Researcher: The target is a type I restriction modification DNA specificity domain-containing protein from Mycoplasmatota, possibly just one domain of it: MISIFKPKIKKNTNAWEQEKFANIYQFASEGGTPSTSIKKYYENGTIPFIKVEDTVNKYIENGKYFITENGLINSSAWLAPENSIIFTNGATIGNVAINKIKTATKQGILGIIPKQKYDVEFIYYLLSSKNFQNEVNRKITIGTFAMITLSNLDKIKVNLPNYDIERAKISSLFSHLDSLITLHQRKLSSLKNLKNRLLDKMFCDEKSQFPSIRFKEFTNAWEQWKIGDMFSVGRGYVVPKKNIYSNRQGEYIYPIYSSQTVNDGLLGYYNKYLTTNSITWTTDGANAGTVFYRKGLFYATNVCGILSQKQFEPNIYLALALSRVSHKHVTKVGNPKLMNNAMANIDLQITSDIKEQSKISSLFYHLDSLITLHQRG

The starting design is a 67-residue minibinder: MTLEEFIKKFKNASEEEKQYLLEFFEELEERGIKFDSPEDLVDALAANGGYIDAEKFIVFLNVWAKS

Predicted complex (target, then binder):
Amino acid sequence: MISIFKPKIKKNTNAWEQEKFANIYQFASEGGTPSTSIKKYYENGTIPFIKVEDTVNKYIENGKYFITENGLINSSAWLAPENSIIFTNGATIGNVAINKIKTATKQGILGIIPKQKYDVEFIYYLLSSKNFQNEVNRKITIGTFAMITLSNLDKIKVNLPNYDIERAKISSLFSHLDSLITLHQRKLSSLKNLKNRLLDKMFCDEKSQFPSIRFKEFTNAWEQWKIGDMFSVGRGYVVPKKNIYSNRQGEYIYPIYSSQTVNDGLLGYYNKYLTTNSITWTTDGANAGTVFYRKGLFYATNVCGILSQKQFEPNIYLALALSRVSHKHVTKVGNPKLMNNAMANIDLQITSDIKEQSKISSLFYHLDSLITLHQRG
Amino acid sequence: MTLEEFIKKFKNASEEEKQYLLEFFEELEERGIKFDSPEDLVDALAANGGYIDAEKFIVFLNVWAKS
Repeated sequence: MISIFKPKIKKNTNAWEQEKFANIYQFASEGGTPSTSIKKYYENGTIPFIKVEDTVNKYIENGKYFITENGLINSSAWLAPENSIIFTNGATIGNVAINKIKTATKQGILGIIPKQKYDVEFIYYLLSSKNFQNEVNRKITIGTFAMITLSNLDKIKVNLPNYDIERAKISSLFSHLDSLITLHQRKLSSLKNLKNRLLDKMFCDEKSQFPSIRFKEFTNAWEQWKIGDMFSVGRGYVVPKKNIYSNRQGEYIYPIYSSQTVNDGLLGYYNKYLTTNSITWTTDGANAGTVFYRKGLFYATNVCGILSQKQFEPNIYLALALSRVSHKHVTKVGNPKLMNNAMANIDLQITSDIKEQSKISSLFYHLDSLITLHQRG
Repeated sequence: MTLEEFIKKFKNASEEEKQYLLEFFEELEERGIKFDSPEDLVDALAANGGYIDAEKFIVFLNVWAKS
């Protein structure tokens, strides 16, 4: 956000001026807390009263706490009109919000009424910027608790466009970016929920021979198979950390997997491989029994189990089928573990039809690709 | 949700994708399946026969995800 308040990319953004924060508002003051020992100041109150917890979102649209007119009149509290800036300046410092209702605030929370010239949405993004927040942090004083005075806030210098239309374009850009982030987060949540629903409906549990949802060309009953009959069950080997690089370089091009679940278990890159196109599981740790399909050539550490081709070729479908049940087989006394013999004895209810496995694998590969795309966007 | 509502909400379908979606929604309508979201569709499919066409379902997911 820092660079947008010092534009260097677009023509027609020529007229920026430096201003002191004091020159941006027509009125600013701390709130006040009516005496909490006097019930008449609070009971049946209709005036919204803002506390720090109410300042975490951009907009304050509803009251959570209330005071009465008697509470307002008999304290240093005052009413910030709708579309003021609400800024925390004591204990918690630097939260910025816009009130969409007339409201009072407690002490340690400023109400700031911008000059008519400045759109409140623009001032919100200006005060939320990295540059402004860094200046706030430089001017914090420490006593009983951290605070910044209005006098010190007033001294902060900001750079802003002179023209109303340019300020409006900047606030609109940031508002649009915020909407896109929210949309991406909602889509990501929906994709994950959809994947979980499909995992529940497109796979059999132990007692069913038919999934609830299936591709229409497949009608055969699913059958019980033991992991040890489906795959060769093995492990990786101890690897010194000095021989592992964070990025592909030179001959170090093969992923190496371990027991952590951060980065989907990718530890780094190695100059050797053990196997290809196999299922791995984490044998030890808090997340023991985590299952992945690994496409291509890879290496694994001694705490990473490997299911390689035997009766069945490893694929995403079989990894997902195992993932649905593997947690039940983790020994949880002490360090959680899922050892080779326990893995080999797991039963799965699956189709042996290679075409069905391939189509299900393709669907979930596609879903995972969409989830990854929305995590990065 | 109807095909028209879906296309209006999720504008980024190619002409080929629109043809697959037409066939998919016609099949859903014939089966009496209604939904408001892809998650609801999964539940509705499970309740109403449970069979889907793989290619058409993937096209549906692609168009929905691109919105």

Where do they meet?

Modeller: The binder's third and fourth helices lie against target helices bearing Leu194, Leu198, Leu363 and His366. The binder loop between them pairs backbone to backbone with the target loop around Arg214, Phe215 and Lys216. Residues numbered above 67 are always the target's, and all changes are the binder's. Every structure and binding outcome here is computed, not measured.

Researcher: The first variant has A46R and N62L. Ala46 rests on Lys201 and Ile213, and Asn62 hydrogen-bonds to His366. Would you expect these changes to help engagement?

Modeller: No, they should hinder it. Arg46 touches Ser212 and Ile213 but leaves Lys201, while Leu62 meets His366 without a hydrogen bond. Losing that bond, or adding positive charge near a lysine, may be the cost. The starting design stays.

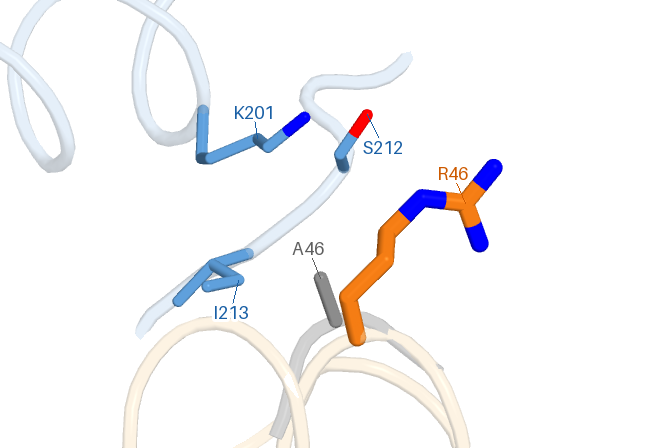
A46R with Lys201, Ser212 and Ile213, showing the old side chain in gray, the new in orange and target residues in blue. Each close-up shows one of several predicted models, with close polar atoms joined by dashes; the discussion ignores those that don't recur across predictions.

Researcher: Lys56 sits near the like-charged Lys216, and Leu61 only grazes Leu194, Leu363, Leu367 and Leu370. Good or bad for binding: K56Q with L61I?

Modeller: Good, by prediction, so this becomes the best design so far. Gln56 has no steady target contact, and Ile61 settles against Leu194 and Leu367. Less repulsion and a closer hydrophobic fit could both contribute.

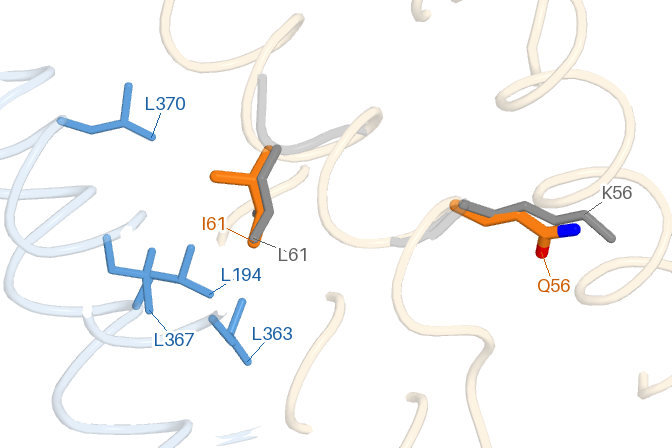
L61I and K56Q with Leu194, Leu363, Leu367 and Leu370.

Researcher: Val42 nestles among Arg197, Leu198, Lys201 and Ile213. Ile52 lies on Ile213 and Phe215, with backbone bonds to Arg214 and Lys216. Ala65 touches Leu370 and bonds to His374 through its backbone. Would V42G, I52F and A65L bind less well than the best design so far?

Modeller: Yes, far less well in the prediction, with no reliable pose. Glycine removes packing and can destabilize a helix, and phenylalanine may crowd the loop, but the blame can't be apportioned.

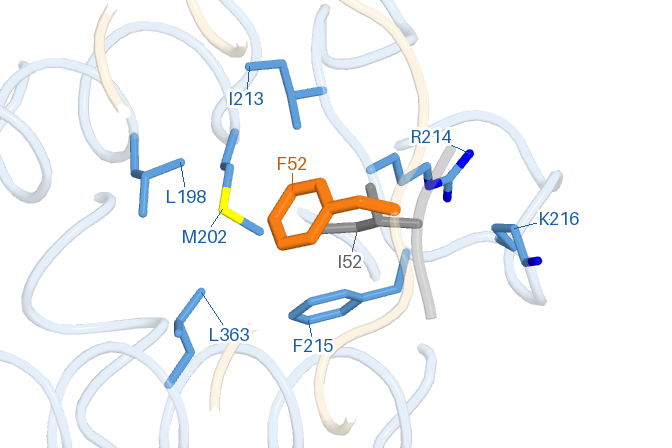
I52F with Leu198, Ile213, Phe215 and Leu363.

Researcher: Gly50 makes a backbone hydrogen bond with Arg214, and Ala54 touches Phe215. Do G50E and A54I impair binding?

Modeller: Yes, predicted binding is badly impaired, and the binder's placement becomes uncertain. The loop may need a backbone shape that glycine adopts easily, or branched isoleucine may fit poorly at the next helix.

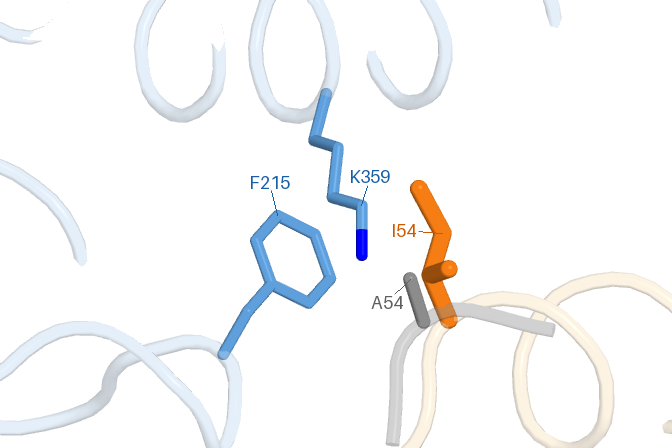
A54I with Phe215 and Lys359.

Researcher: Trp64 covers Ser190, Leu191 and Leu194, and its backbone bonds to Lys187. What does W64Q, with A54M beside Phe215, do to the strength of the complex?

Modeller: It weakens the modelled complex. Met54 adds contacts with Ser362 and Leu363, but Gln64 makes only a hydrogen bond to Ser190. Uncovering the target's leucines plausibly outweighs the gain.

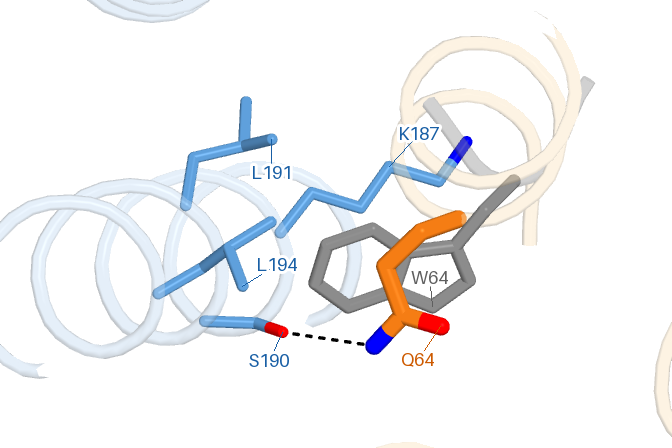
W64Q with Lys187, Ser190, Leu191 and Leu194.

Researcher: Would you expect V42Y and I52Q to help? Both old side chains lean on Ile213.

Modeller: No, they should hinder engagement severely, and no convincing pose emerges. Tyrosine may be too large for the valine's space, and glutamine puts a polar group on a hydrophobic surface.

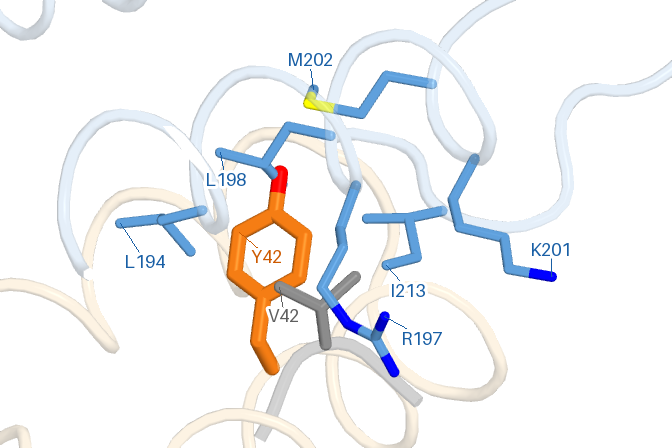
V42Y, laid onto the earlier design's pose, with Arg197, Leu198, Lys201 and Ile213.

Researcher: Ile52 and Ala54 both touch Phe215. Good or bad: I52L with A54E?

Modeller: Neither, as computed, so they aren't kept. Leu52 preserves the packing and backbone bonds, probably because it resembles isoleucine. Glu54 forms a salt bridge with Lys359, and Asp53 gains one with Lys216, with no net benefit.

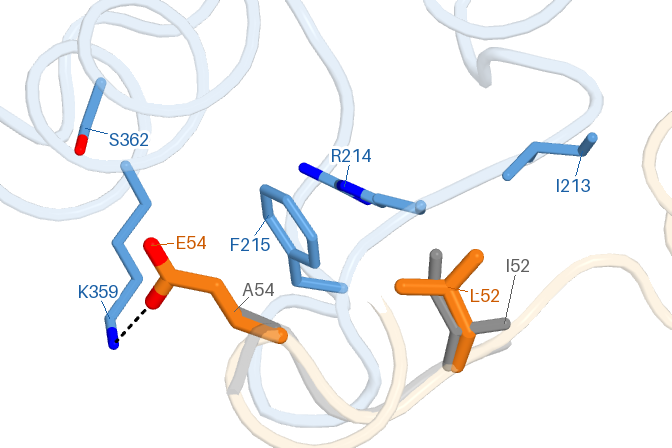
I52L and A54E with Ile213, Phe215 and Lys359.

Researcher: Tyr51 lies along Arg214 and Lys216, Ala54 on Phe215, and Asn62 bonds to His366. Would Y51T, A54V and N62M bind less well?

Modeller: Yes, the prediction is weaker. Thr51 keeps only Lys216, Val54 adds Lys359, and Met62 touches His366 and Leu370 without the hydrogen bond. Both variants replacing Asn62 fare worse, which suggests that bond matters, though neither isolates it.

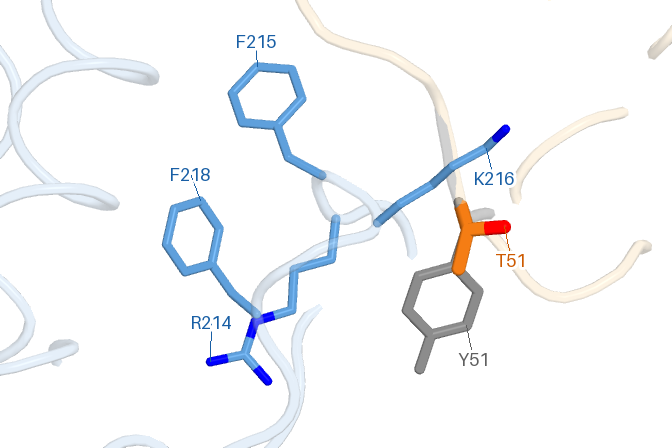
Y51T with Arg214, Phe215, Lys216 and Phe218.

Researcher: Glu27 forms a salt bridge with Lys216, while Glu30 and Val59 have no steady target contact. Do E27D, E30K and V59A impair binding?

Modeller: No, predicted binding improves, and all three carry forward. The salt bridge goes, and none of the new residues touches the target steadily, so the contacts don't explain the gain.

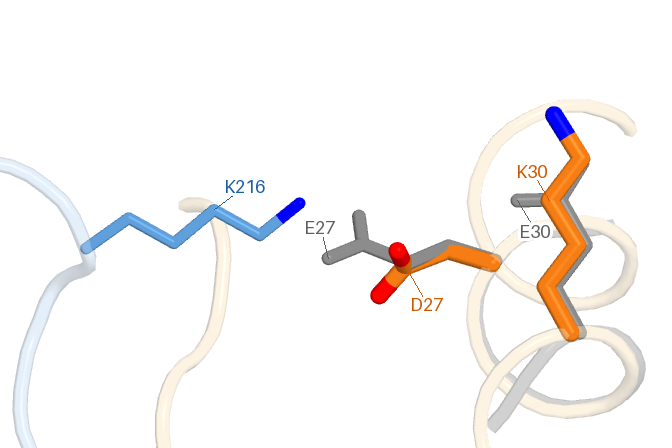
E27D and E30K with Lys216.

Researcher: Tyr51 now rests on Lys216, and Ile58 on His366. What do Y51F and I58L do to the complex?

Modeller: Nothing notable in the model, and the best design so far stands. Both new residues keep those contacts, so the tyrosine hydroxyl and the exact branching at 58 seem unimportant.

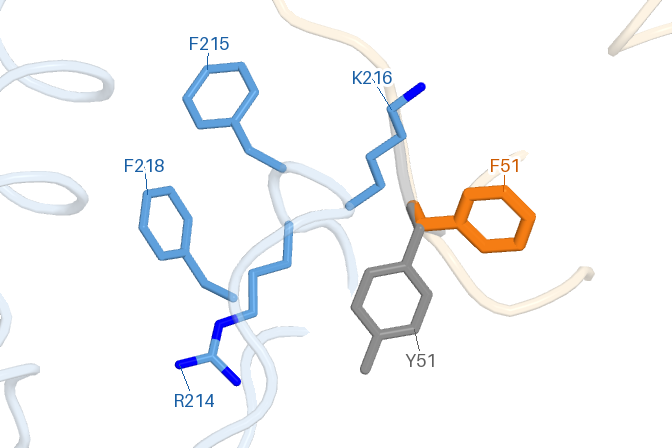
Y51F with Arg214, Phe215, Lys216 and Phe218.

Researcher: Would you expect Y51H and I52A to help, replacing the ring on Lys216 and the side chain on Ile213 and Phe215?

Modeller: No, they should hinder engagement greatly. His51 still touches Lys216, and Ala52 keeps both backbone bonds but loses its packing. That suggests backbone pairing needs hydrophobic support here.

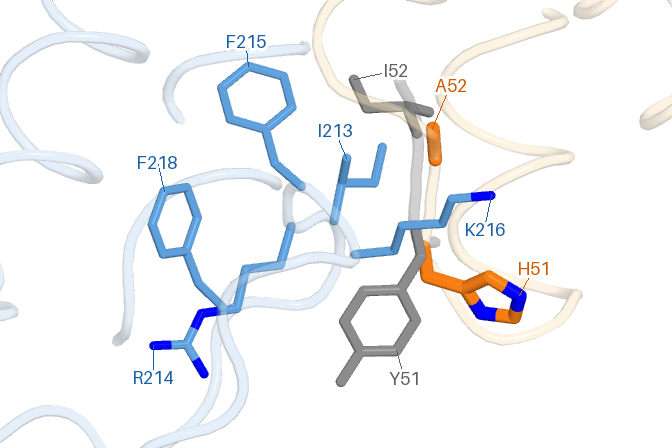
I52A and Y51H with Ile213, Arg214, Phe215 and Lys216.

Researcher: Asp27 has no steady partner, Ala46 touches Lys201 and Ile213, and Ile52 covers Ile213 and Phe215. Good or bad: D27Q, A46K and I52E?

Modeller: Very bad, by prediction, and the pose is unreliable. Burying glutamate among hydrophobic groups is likely costly, and Lys46 may also repel Lys201.

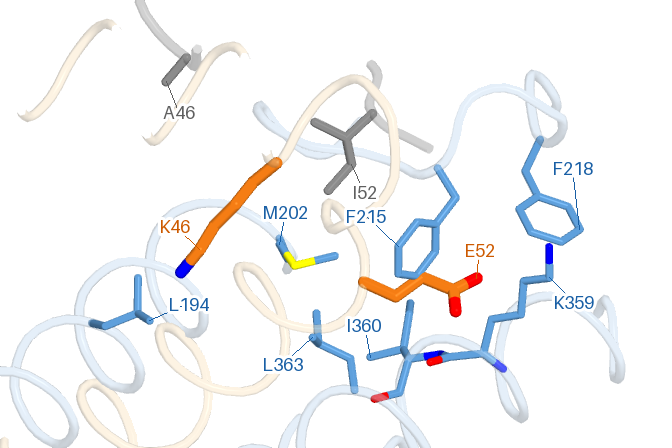
I52E and A46K, laid onto the earlier design's pose, with Met202, Phe215, Phe218 and Leu363.

Researcher: Take D27P, I52Y and A54N, again replacing the free Asp27 and two residues on Phe215. Would that bind less well?

Modeller: Yes, much less well, the model says, without settling on a pose. Tyrosine may overfill position 52, as phenylalanine might, and proline could disrupt the binder's second helix.

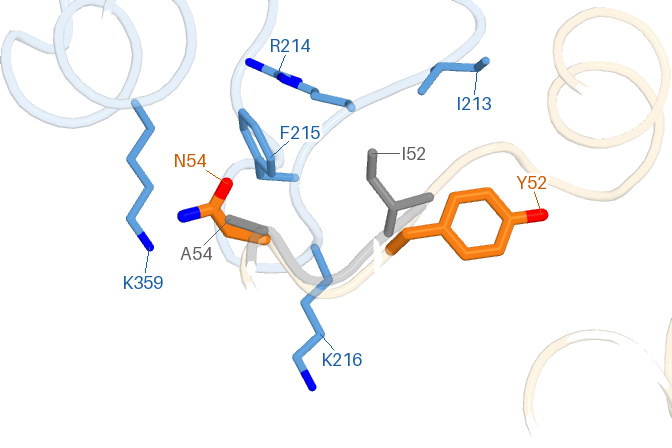
I52Y and A54N with Ile213, Phe215 and Lys359.

Researcher: Asp43 forms a salt bridge with Arg197, Ile52 holds its loop contacts, and Lys66 has no steady partner. Do D43Q, I52Q and K66Y impair binding?

Modeller: Yes, heavily in the prediction, with no dependable pose. Both variants containing Gln52 behave this way, making it a suspect, though removing Asp43's charge could contribute.

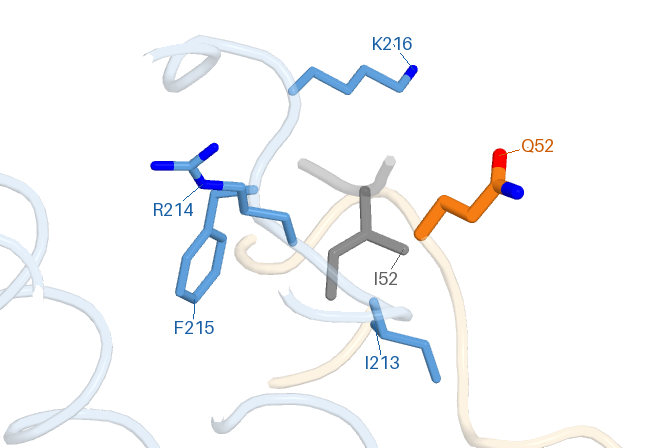
I52Q with Ile213, Arg214, Phe215 and Lys216.

Researcher: Ala54 touches Phe215, and Ala65 touches Leu370 with a backbone bond to His374. What do A54K and A65L do to the complex?

Modeller: They strengthen the predicted complex, and both are kept. Lys54 lies along Phe215 and Lys359 and hydrogen-bonds to Ser362. Leu65 covers Lys187, Ser190 and Leu191, keeping the His374 bond. Trp64 withdraws from Ser190 and Leu194, while Lys66 gains Leu370 and a backbone bond to His374. The binder's tip seems to reseat favorably, so A65L probably isn't what undermines the earlier variant with V42G and I52F.

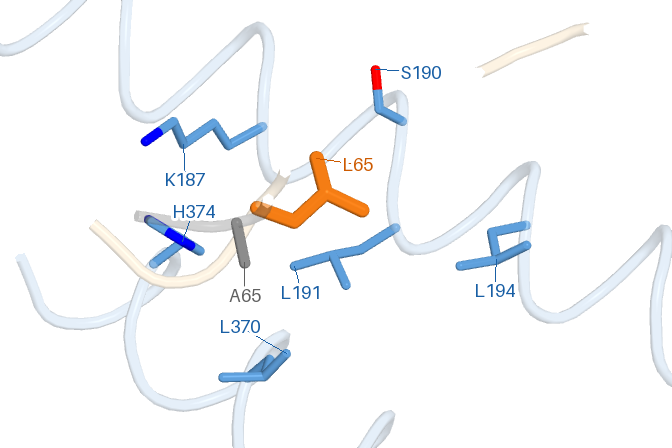
A65L with Lys187, Ser190, Leu191, Leu370 and His374.

Researcher: Leu65 now covers that patch, and Ser67's backbone bonds to Lys187. Would you expect L65A and S67Q to help?

Modeller: No, they should hinder engagement, so neither is kept. Ala65 returns to Leu370, Trp64 moves back onto Ser190, Leu191 and Leu194, and Lys66 loses its contacts. Gln67 only brushes Lys187. This supports a role for Leu65, although the lost Lys187 bond could matter too.

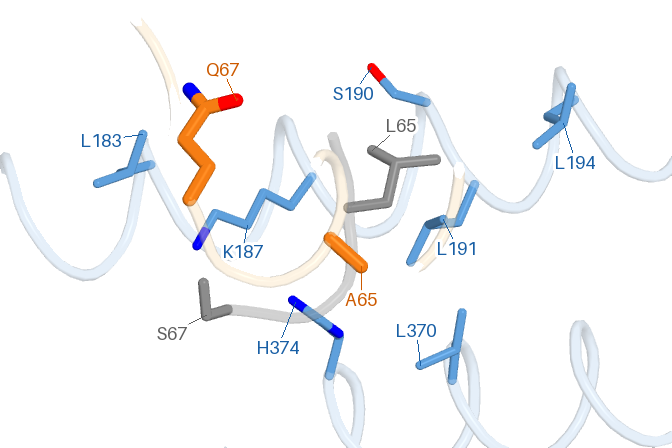
L65A and S67Q with Lys187, Leu191, Leu370 and His374.

Researcher: Which design is best overall?

Modeller: The one with E27D, E30K, A54K, K56Q, V59A, L61I and A65L. It has a confidently modelled interface and far better predicted binding than the start: MTLEEFIKKFKNASEEEKQYLLEFFEDLEKRGIKFDSPEDLVDALAANGGYIDKEQFIAFINVWLKS

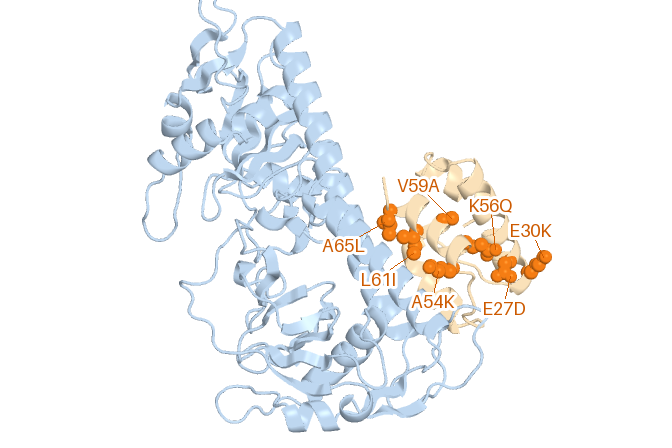
The whole final complex, with the target pale blue, the binder pale orange and side chains differing from the start as orange spheres.

Researcher: So what does this target want from a binder?

Modeller: The predictions favor a loop whose backbone pairs with Arg214 and Lys216, with glycine at 50, tyrosine or phenylalanine at 51, and isoleucine or leucine at 52 against Ile213 and Phe215. Every variant with a tiny, aromatic, polar or charged residue at 52 fares far worse.

They also favor hydrophobic Val42, Phe57, Ile61 and Leu65 against the target's leucines, with small Ala46 beside Lys201. Polar partners complete the interface: Glu39 with Ser190, Asp43 with Arg197, Lys54 with Ser362 and Asn62 with His366.

They lean against glycine or tyrosine at 42, positive charge at 46 or 56, and glutamine at 64, and extra salt bridges bring no assured gain. Since the changes come in groups, each single-residue preference remains an inference.